Side-chain swaps in a minibinder against a cupin domain protein

The target was a cupin domain-containing protein from Selenomonadaceae, or possibly one domain of it: MIVNNETTSGNETLENIMATSLFPVGGKNVNYAQYFDGTSYLNMLSMDQVIIGNVTFEPGCRNHWHIHHADKGGGQMLLVTAGRGYYQEWGKAPQELKPGDVVHIPANVKHWHGAAPNSAFQHLAIEVSGENTSNEWCEAVDAAEYNKLK

The starting design was a helical minibinder of 68 residues: SIFEIFSPDLMQDVMQFPFFALDNMDDEEILKEIKKIMKRHGFDGDDADEKAEILLEYVKKVMKKRRQ

Computed backbone of the complex, before any changes:
């Protein structure tokens, strides 16, 4: 079997990520598709005490701008396991993500993340506990600005 | 146990609510989404409403823990 070897920028195919995933990929995220552009997959790994999901994005797939609200604590951690993606806080430049990266998404900060335009992307997501936590989903990421990413 | 009543695939979809929780979803809105999930997994028989209430209480309990 030939593993994906897109030699520039660390691009990876969805097929290869699916074949080599350390954690179950789960099914297509149809229930919350309205908050994404493109197709993602989600498998909840833990729902007791610490909420952990395995999230997989097809190339070009990203969530909408959103906020993890909390009075104290809160937010989310991403542990990147495969492919290439981006994370962006509102008003800041996008940050490229690659396997091994850890992102500390603070509570109360408008942000998005997802796959690069030409690479699939996979990460673990860990919900950080807090007081009065909730999620607010905002607008889609502007397609023209997104498509300028490598 | 709730996991004995419902299939693993259905529970995976239902468990996603706390992960994506929305500030202003009331019980009726959550229940509507739960019923969509249930129908997709074939839980649309005569006891569908009763089963949907069971899942609603689970989601509400997990969301309450998250908000602590």
């Amino acid at each position: 079997m030939i593993v994906n070897n897109e030699t520039t920028s660390g691009n990876e195919t969805l097929e290869n990520i699916m074949a080599t995933s350390l954690f179950p990929v789960g099914g297509k995220n149809v229930n919350y598709a309205q908050y994404f552009d493109g197709t993602s997959y989600l498998n909840m790994l833990s729902m007791d005490q610490v909420i952990i999901g395995n999230v997989t994005f097809e190339p070009g797939c990203r969530n909408h701008w959103h906020i993890h609200h909390a009075d104290k604590g809160g937010g989310q951690m991403l542990l990147v396991t495969a492919g290439r993606g981006y994370y962006q806080e509102w008003g800041k430049a996008p940050q490229e993500l690659k396997p091994g990266d850890v992102v500390h998404i603070p509570a109360n900060v408008k942000h998005w993340h997802g796959a690069a335009p030409n690479s699939a992307f996979q990460h673990l997501a860990i919900e950080v506990s807090g007081e009065n936590t909730s999620n607010e989903w905002c607008e889609a990421v502007d397609a023209a600005e997104y498509n300028k990413l490598k | 146990s709730i996991f004995e009543i419902f299939s693993p695939d259905l529970m995976q979809d239902v468990m996603q609510f706390p992960f994506f929780a929305l500030d202003n979803m009331d019980d009726e809105e959550i229940l509507k989404e739960i019923k969509k999930i249930m129908k997709r997994h074939g839980f649309d028989g005569d006891d569908a409403d009763e089963k949907a209430e069971i899942l609603l209480e689970y989601v509400k309990k997990v969301m309450k823990k998250r908000r602590q």

The site consisted mostly of target strands and loops. The binder's first helix lay against a largely nonpolar patch that included the target's Tyr32, Leu42, Met44, Met47 and Trp137, while its third helix reached the target's Glu127 and the loop around Thr133. All structures and outcomes here came from computer prediction, and none was measured in the laboratory. Each round made one or two swaps in the best binder so far, called the current lead, and was judged against it.

Round 1 combined F20I and R66L. Phe20 had rested on the target's Tyr32, Phe36, Leu42 and Trp137, and Arg66 had formed a salt bridge with the target's Glu127. The calculation disfavored the pair. The model could not place the variant reliably, and either the lost ring or the lost charge might have been responsible.

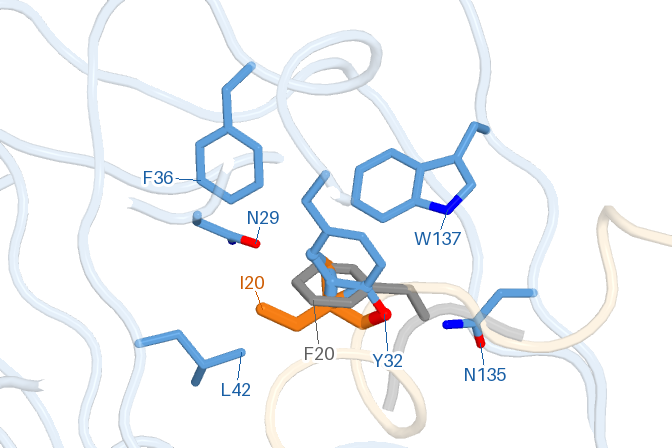
F20I near the target's Tyr32, Phe36, Leu42 and Trp137, with the old side chain gray, the new one orange and target residues blue. Only one of the repeated predictions is pictured each time, with dashes for its possible hydrogen bonds; the description keeps to bonds found in a majority of the models.

Round 2 tried F17I alone, replacing a ring that lay against the target's Tyr32. Computed binding went down. No dependable pose emerged, which suggested that a branched aliphatic group was a poor substitute for contact between aromatic rings.

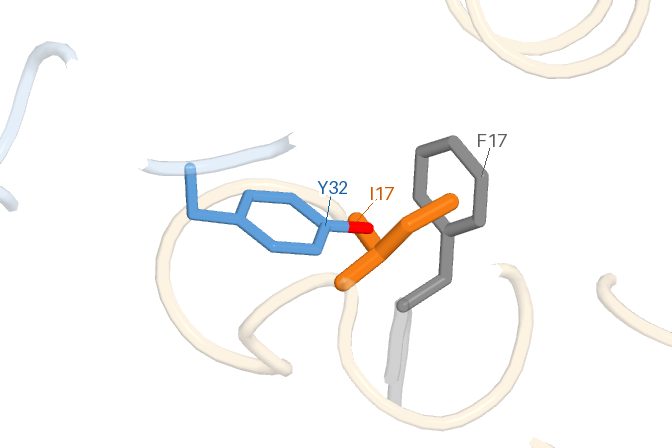
F17I beside the target's Tyr32, overlaid on the earlier pose.

In round 3 the swap was P18I, at a proline that only grazed the target's Met47. This variant scored above the starting design and became the current lead. Ile18 packed against Met47, although hydrogen bonds elsewhere, to the target's Asn31 and Trp137, were lost. The longer nonpolar side chain probably covered the methionine better, and removing a proline may also have steadied the helix.

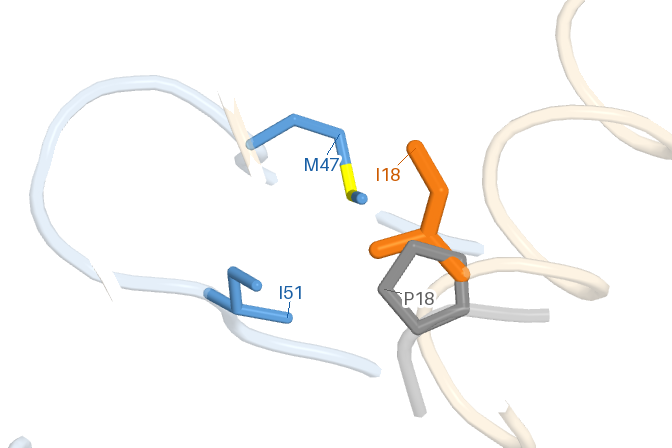
P18I with the target's Met47 and Ile51.

Round 4 paired F19Q with F20K. Phe19 had touched the target's Leu42, Met44, Ala125 and Glu127, and Phe20 its aromatic cluster and Leu42. By the model, the variant was far less likely to bind. It had no reliable pose, plausibly because polar groups are costly to bury against such a nonpolar surface.

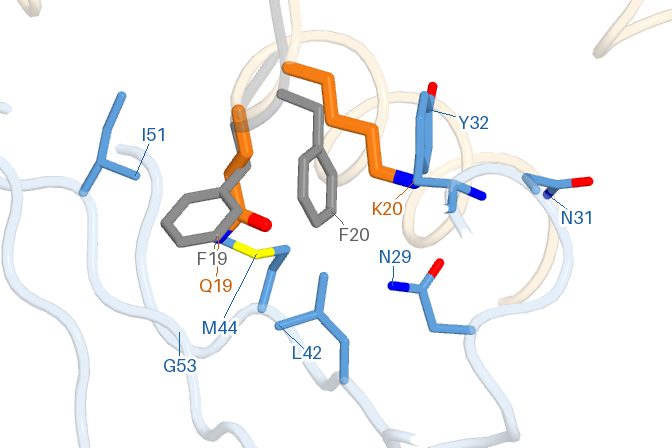
F19Q and F20K near the target's Tyr32, Leu42 and Met44, overlaid on the earlier pose.

Round 5 brought Q12S and I18L. Gln12 had packed on the target's Met44 and hydrogen-bonded to its backbone, while Ile18 had covered the target's Met47. The result was far inferior by the score, and its placement was uncertain. Serine was probably too short to reach that backbone, though leucine's different shape could also have mattered.

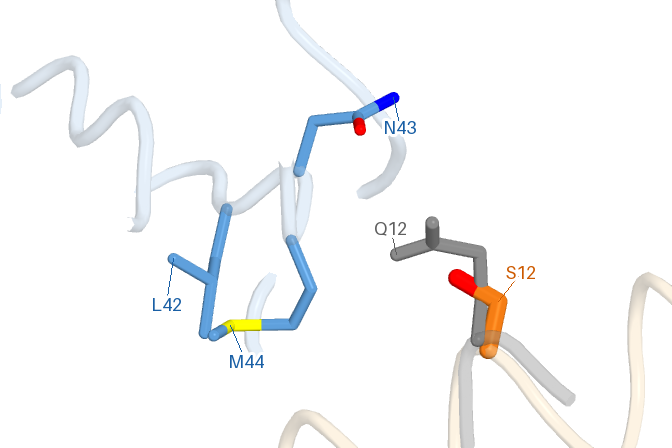
Q12S with the target's Leu42, Asn43 and Met44.

Q12H and F20R followed in round 6, altering the glutamine bonded to the target's Met44 and the ring beside its Tyr32 and Trp137. Computed binding fell sharply. With no trustworthy pose, the cause remained open: histidine may have missed the hydrogen bond, or arginine's charge may have suited the aromatic cluster poorly.

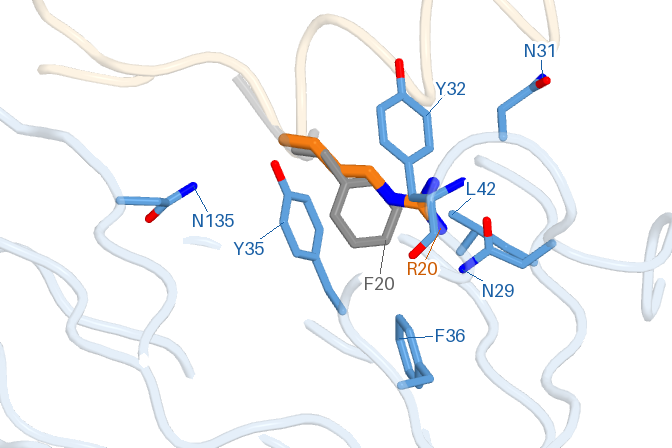
F20R near the target's Tyr32, Tyr35, Phe36 and Leu42, overlaid on the earlier pose.

Round 7 joined Q12Y and Q16M. These glutamines had hydrogen-bonded to the target's backbone at Met44 and Leu42, respectively. The calculation strongly disfavored the variant and could not settle its position. Glutamine's amide can both donate and accept hydrogen bonds, so it likely suited this exposed strand in a way the replacements did not.

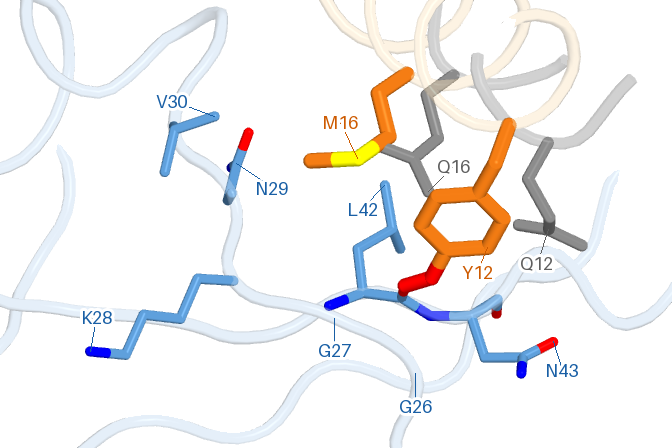
Q12Y and Q16M near the target's Asn29, Val30, Leu42 and Asn43.

Round 8 tested Q12R by itself, again at the residue bonded to the backbone of the target's Met44. It scored far below the current lead and lacked a credible pose. Changing Gln12 alone was therefore enough for a large predicted loss, perhaps because the fit depended on an amide of just that reach.

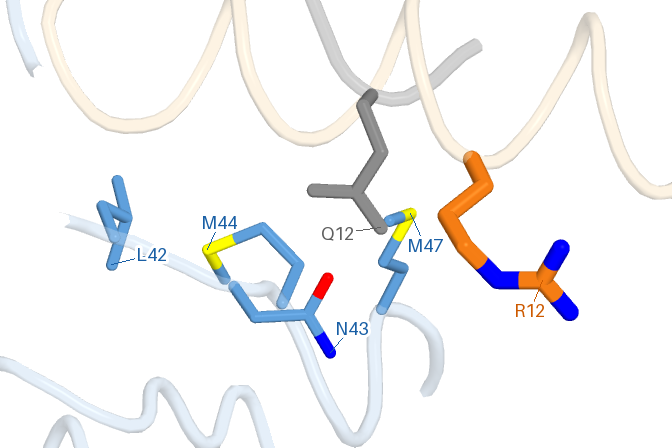
Q12R with the target's Leu42, Asn43, Met44 and Met47.

Round 9 made Q16K and R67L. Gln16 had packed on the target's Leu42 and Met44 besides bonding to the strand, whereas Arg67 only brushed the target loop from Gly130 to Thr133. The model rated binding much less likely and left the pose unresolved. The lost amide seemed the likelier cause, but the swaps were not separated.

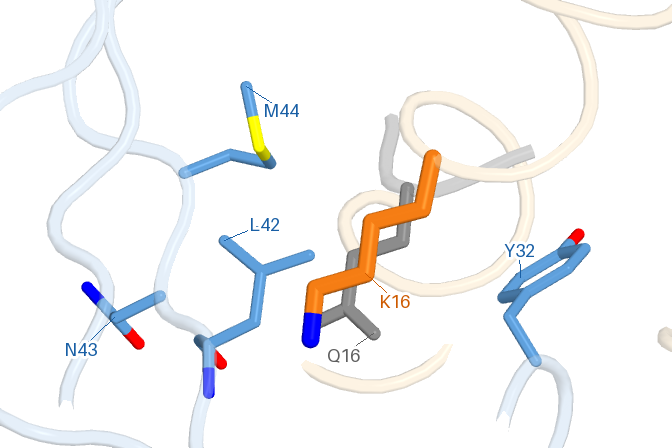
Q16K near the target's Tyr32, Leu42 and Met44, overlaid on the earlier pose.

Round 10 combined F20I with D23R. Phe20 had contacted the target's Tyr32, Tyr35, Phe36, Leu42 and Trp137, and Asp23 had sat loosely by its Ser134, Asn135 and Glu136. The variant was far superior by the score and became the current lead, now carrying P18I, F20I and D23R. Ile20 kept the packing except with Phe36, and its backbone hydrogen-bonded to Asn135 and Trp137. The binder's Gln12 and Asp13 gained hydrogen bonds to the target's Asn43 and Tyr32, respectively. Arg23 made little contact, but it may have relieved repulsion from Glu136, while the smaller Ile20 may have let the helix settle. Neither swap could be credited alone, particularly as F20I had also appeared in round 1.

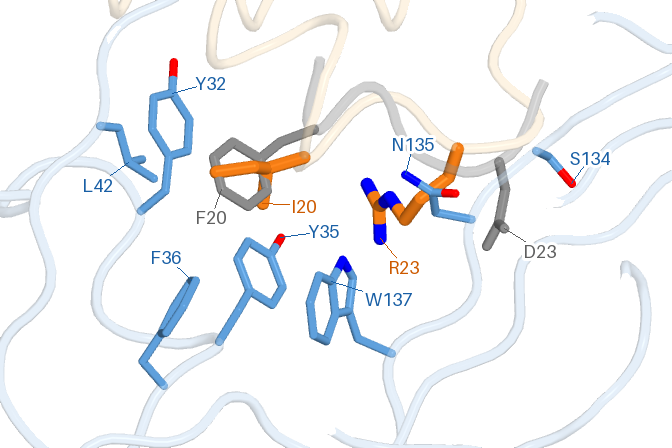
F20I and D23R with the target's Tyr32, Tyr35, Leu42, Ser134, Asn135 and Trp137.

Round 11 introduced M15Y and L22G. Met15 had lain on the target's Met44 and Met47, and Leu22 had hardly touched its Asn135. Computed binding dropped steeply. Tyr15 kept both methionine contacts and Gly22 formed a backbone hydrogen bond with Asn135, but the bonds newly gained by the binder's Gln12 and Asp13 disappeared. The bulky ring may have displaced the helix, or glycine may have loosened the adjoining loop.

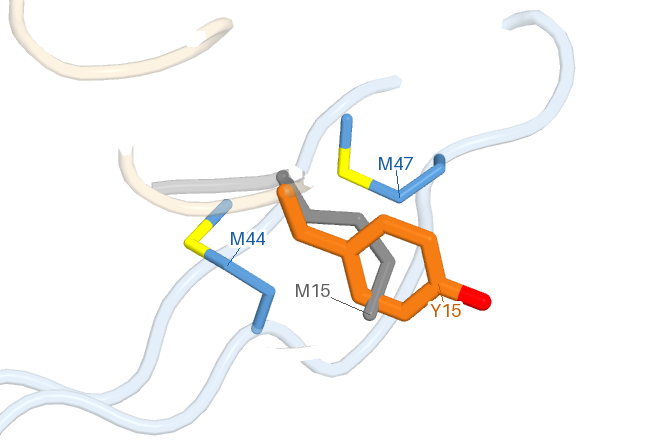
M15Y with the target's Met44 and Met47.

Round 12 put F17I together with Q68M. Phe17 had packed on the target's Tyr32, and Gln68 had no persistent partner. This design scored well below the current lead. Met68 reached the target's Lys72, Gly73, Ser129 and Gly130, but Ile17 scarcely met Tyr32, and the binder's Asp13 lost its bonds to that tyrosine. Together with round 2, this pointed to a need for the ring at position 17.

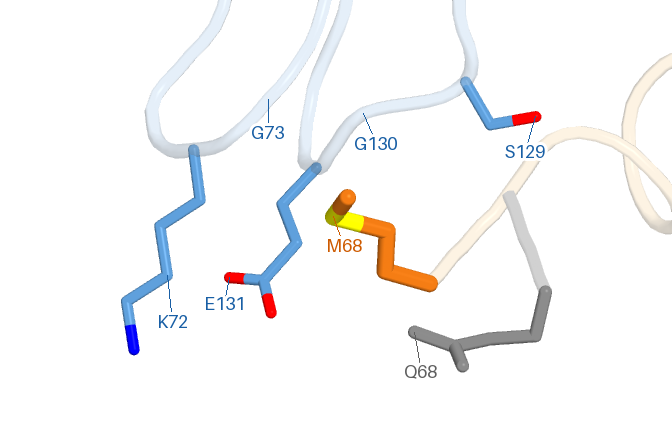
Q68M with the target's Lys72, Gly73, Ser129 and Gly130.

Round 13 tested N24S, at a loop residue in faint contact with the target's Ser134. The calculation disfavored it. Ser24 touched Ser134 just as lightly, so local contacts did not explain the result, although the binder's distant Asp13 lost bonds to the target's Asn31 and Tyr32.

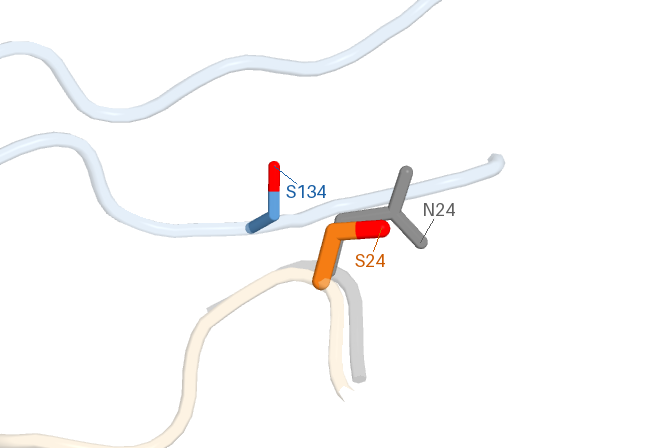
N24S beside the target's Ser134.

In round 14, V62L accompanied R66A. Val62 had skimmed the target's Met47 and Ile51, while Arg66 had packed on Ile51 and paired with the target's Glu127. The variant was less likely to bind, by the model. The binder shifted, Leu62 packed on Ile51, and Ala66 had no lasting contact. The added packing apparently did not make up for the salt bridge.

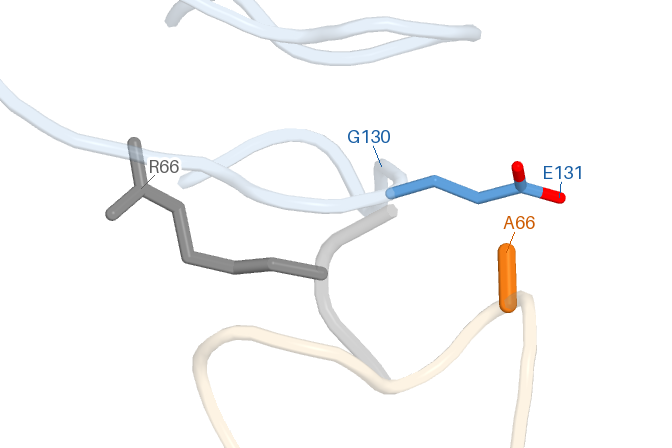
R66A near the target's Gly130 and Glu131, with the old binder overlaid on the new pose.

Round 15 shortened a single side chain with Q16A. Gln16 had touched the target's Tyr32, Leu42 and Met44 and bonded to the Leu42 backbone. Computed binding declined. Ala16 retained only the Tyr32 contact, suggesting that glutamine supplied useful reach as well as a hydrogen bond.

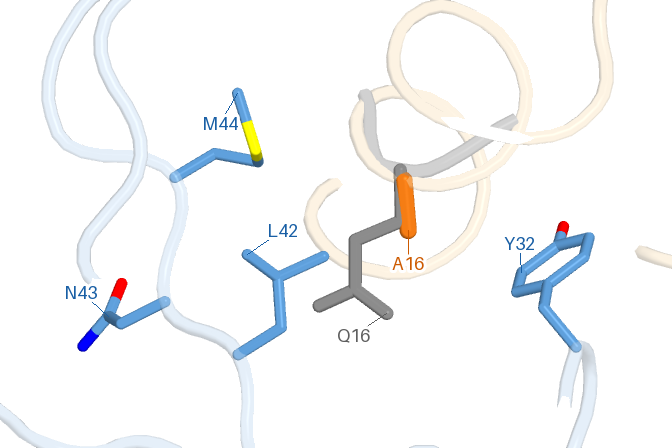
Q16A with the target's Tyr32, Leu42 and Met44.

Round 16 paired A21M, at an alanine against the target's Tyr32 and Tyr35, with R66L, at the arginine that met its Ile51 and Glu127. The pair was inferior by the score. Met21 touched the same tyrosines, and Leu66 kept Ile51 and bonded through its backbone to the target's Thr133. The missing salt bridge was again a plausible cause, though methionine may also have crowded Tyr32.

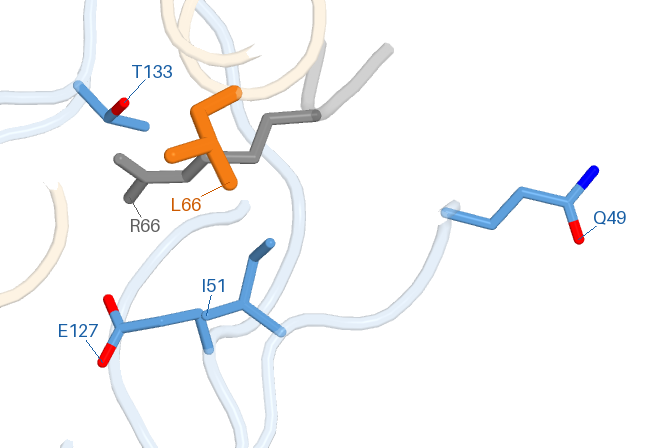
R66L with the target's Gln49, Ile51, Glu127 and Thr133.

Round 17 combined Q12M and V62I. Gln12 had hydrogen-bonded to the target's Asn43 and Met44, and Val62 had lain at the fringe of its Met47 and Ile51. The design scored far below the current lead. Ile62 remained peripheral, while Met12 packed on Met44 without either hydrogen bond. As in earlier swaps at position 12, losing the amide was the likely problem.

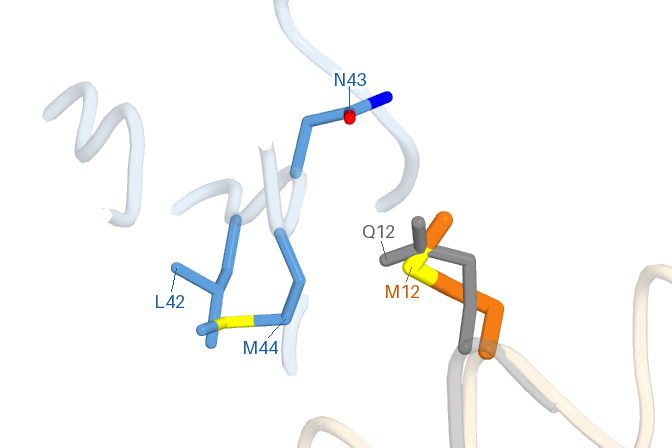
Q12M with the target's Leu42, Asn43 and Met44.

Round 18 isolated R66L, replacing the partner of the target's Ile51 and Glu127. Computed binding went down. Leu66 packed on Ile51 and the target's Ser129 and made a backbone hydrogen bond with its Gly130, but could not pair with Glu127. This supported the inference that arginine's charge mattered beyond its packing.

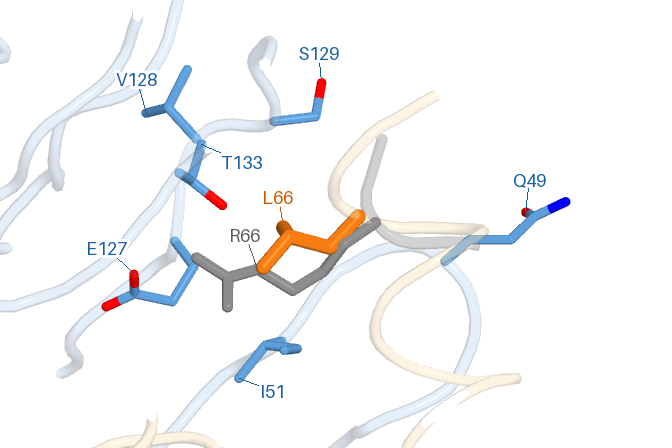
R66L with the target's Ile51, Glu127, Ser129 and Thr133.

Round 19 made I18F and F19S. Ile18 had covered the target's Met47, and Phe19 had rested on its Met44, Ala125 and Glu127. The calculation heavily disfavored the variant, giving no reliable pose. Serine probably left the space beneath Phe19 unfilled, although the larger Phe18 may have contributed.

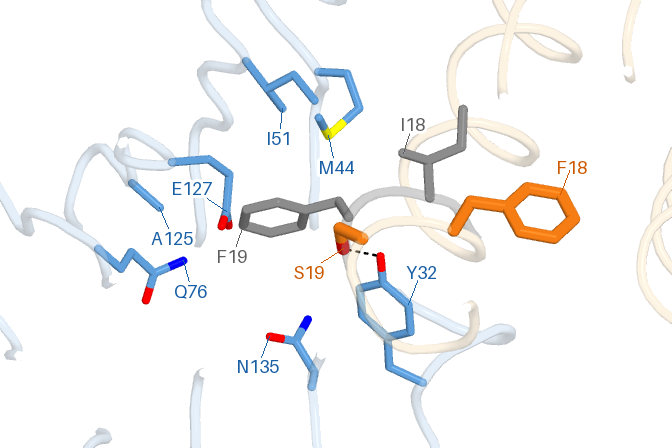
F19S and I18F near the target's Met44, Ile51, Ala125 and Glu127.

The best design overall came from round 10 and carried P18I, F20I and D23R. It scored far above the start, and its interface was predicted with confidence.

Its sequence was: SIFEIFSPDLMQDVMQFIFIALRNMDDEEILKEIKKIMKRHGFDGDDADEKAEILLEYVKKVMKKRRQ

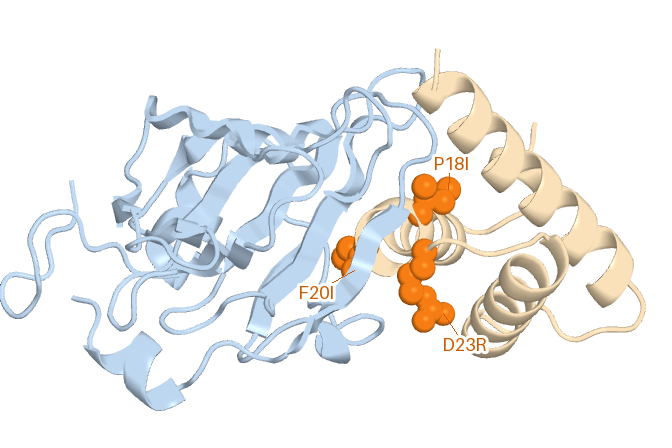
The final complex, with the target pale blue, the binder pale orange and side chains that differ from the start as orange spheres.

The predictions favored a first helix with a nonpolar face: Met15 and Ile18 over the target's methionines, Phe17 against its Tyr32, Phe19 over its Met44 and Ala125, and Ile20 among its Tyr32, Tyr35, Leu42 and Trp137. Around that face they favored glutamines at binder positions 12 and 16 to hydrogen-bond to the target's strand, Asp13 bonded to its Asn31 and Tyr32, and Arg66 opposite its Glu127. Arginine in place of aspartate at binder position 23 was favored, though tested only alongside Ile20.

By the same predictions, the changes to avoid were replacing either glutamine, removing the ring at 17 or the charge at 66, and placing polar side chains at 19 or 20, the last seen only in paired swaps. Extra packing at the margins did not rescue any variant that had given up one of these interactions.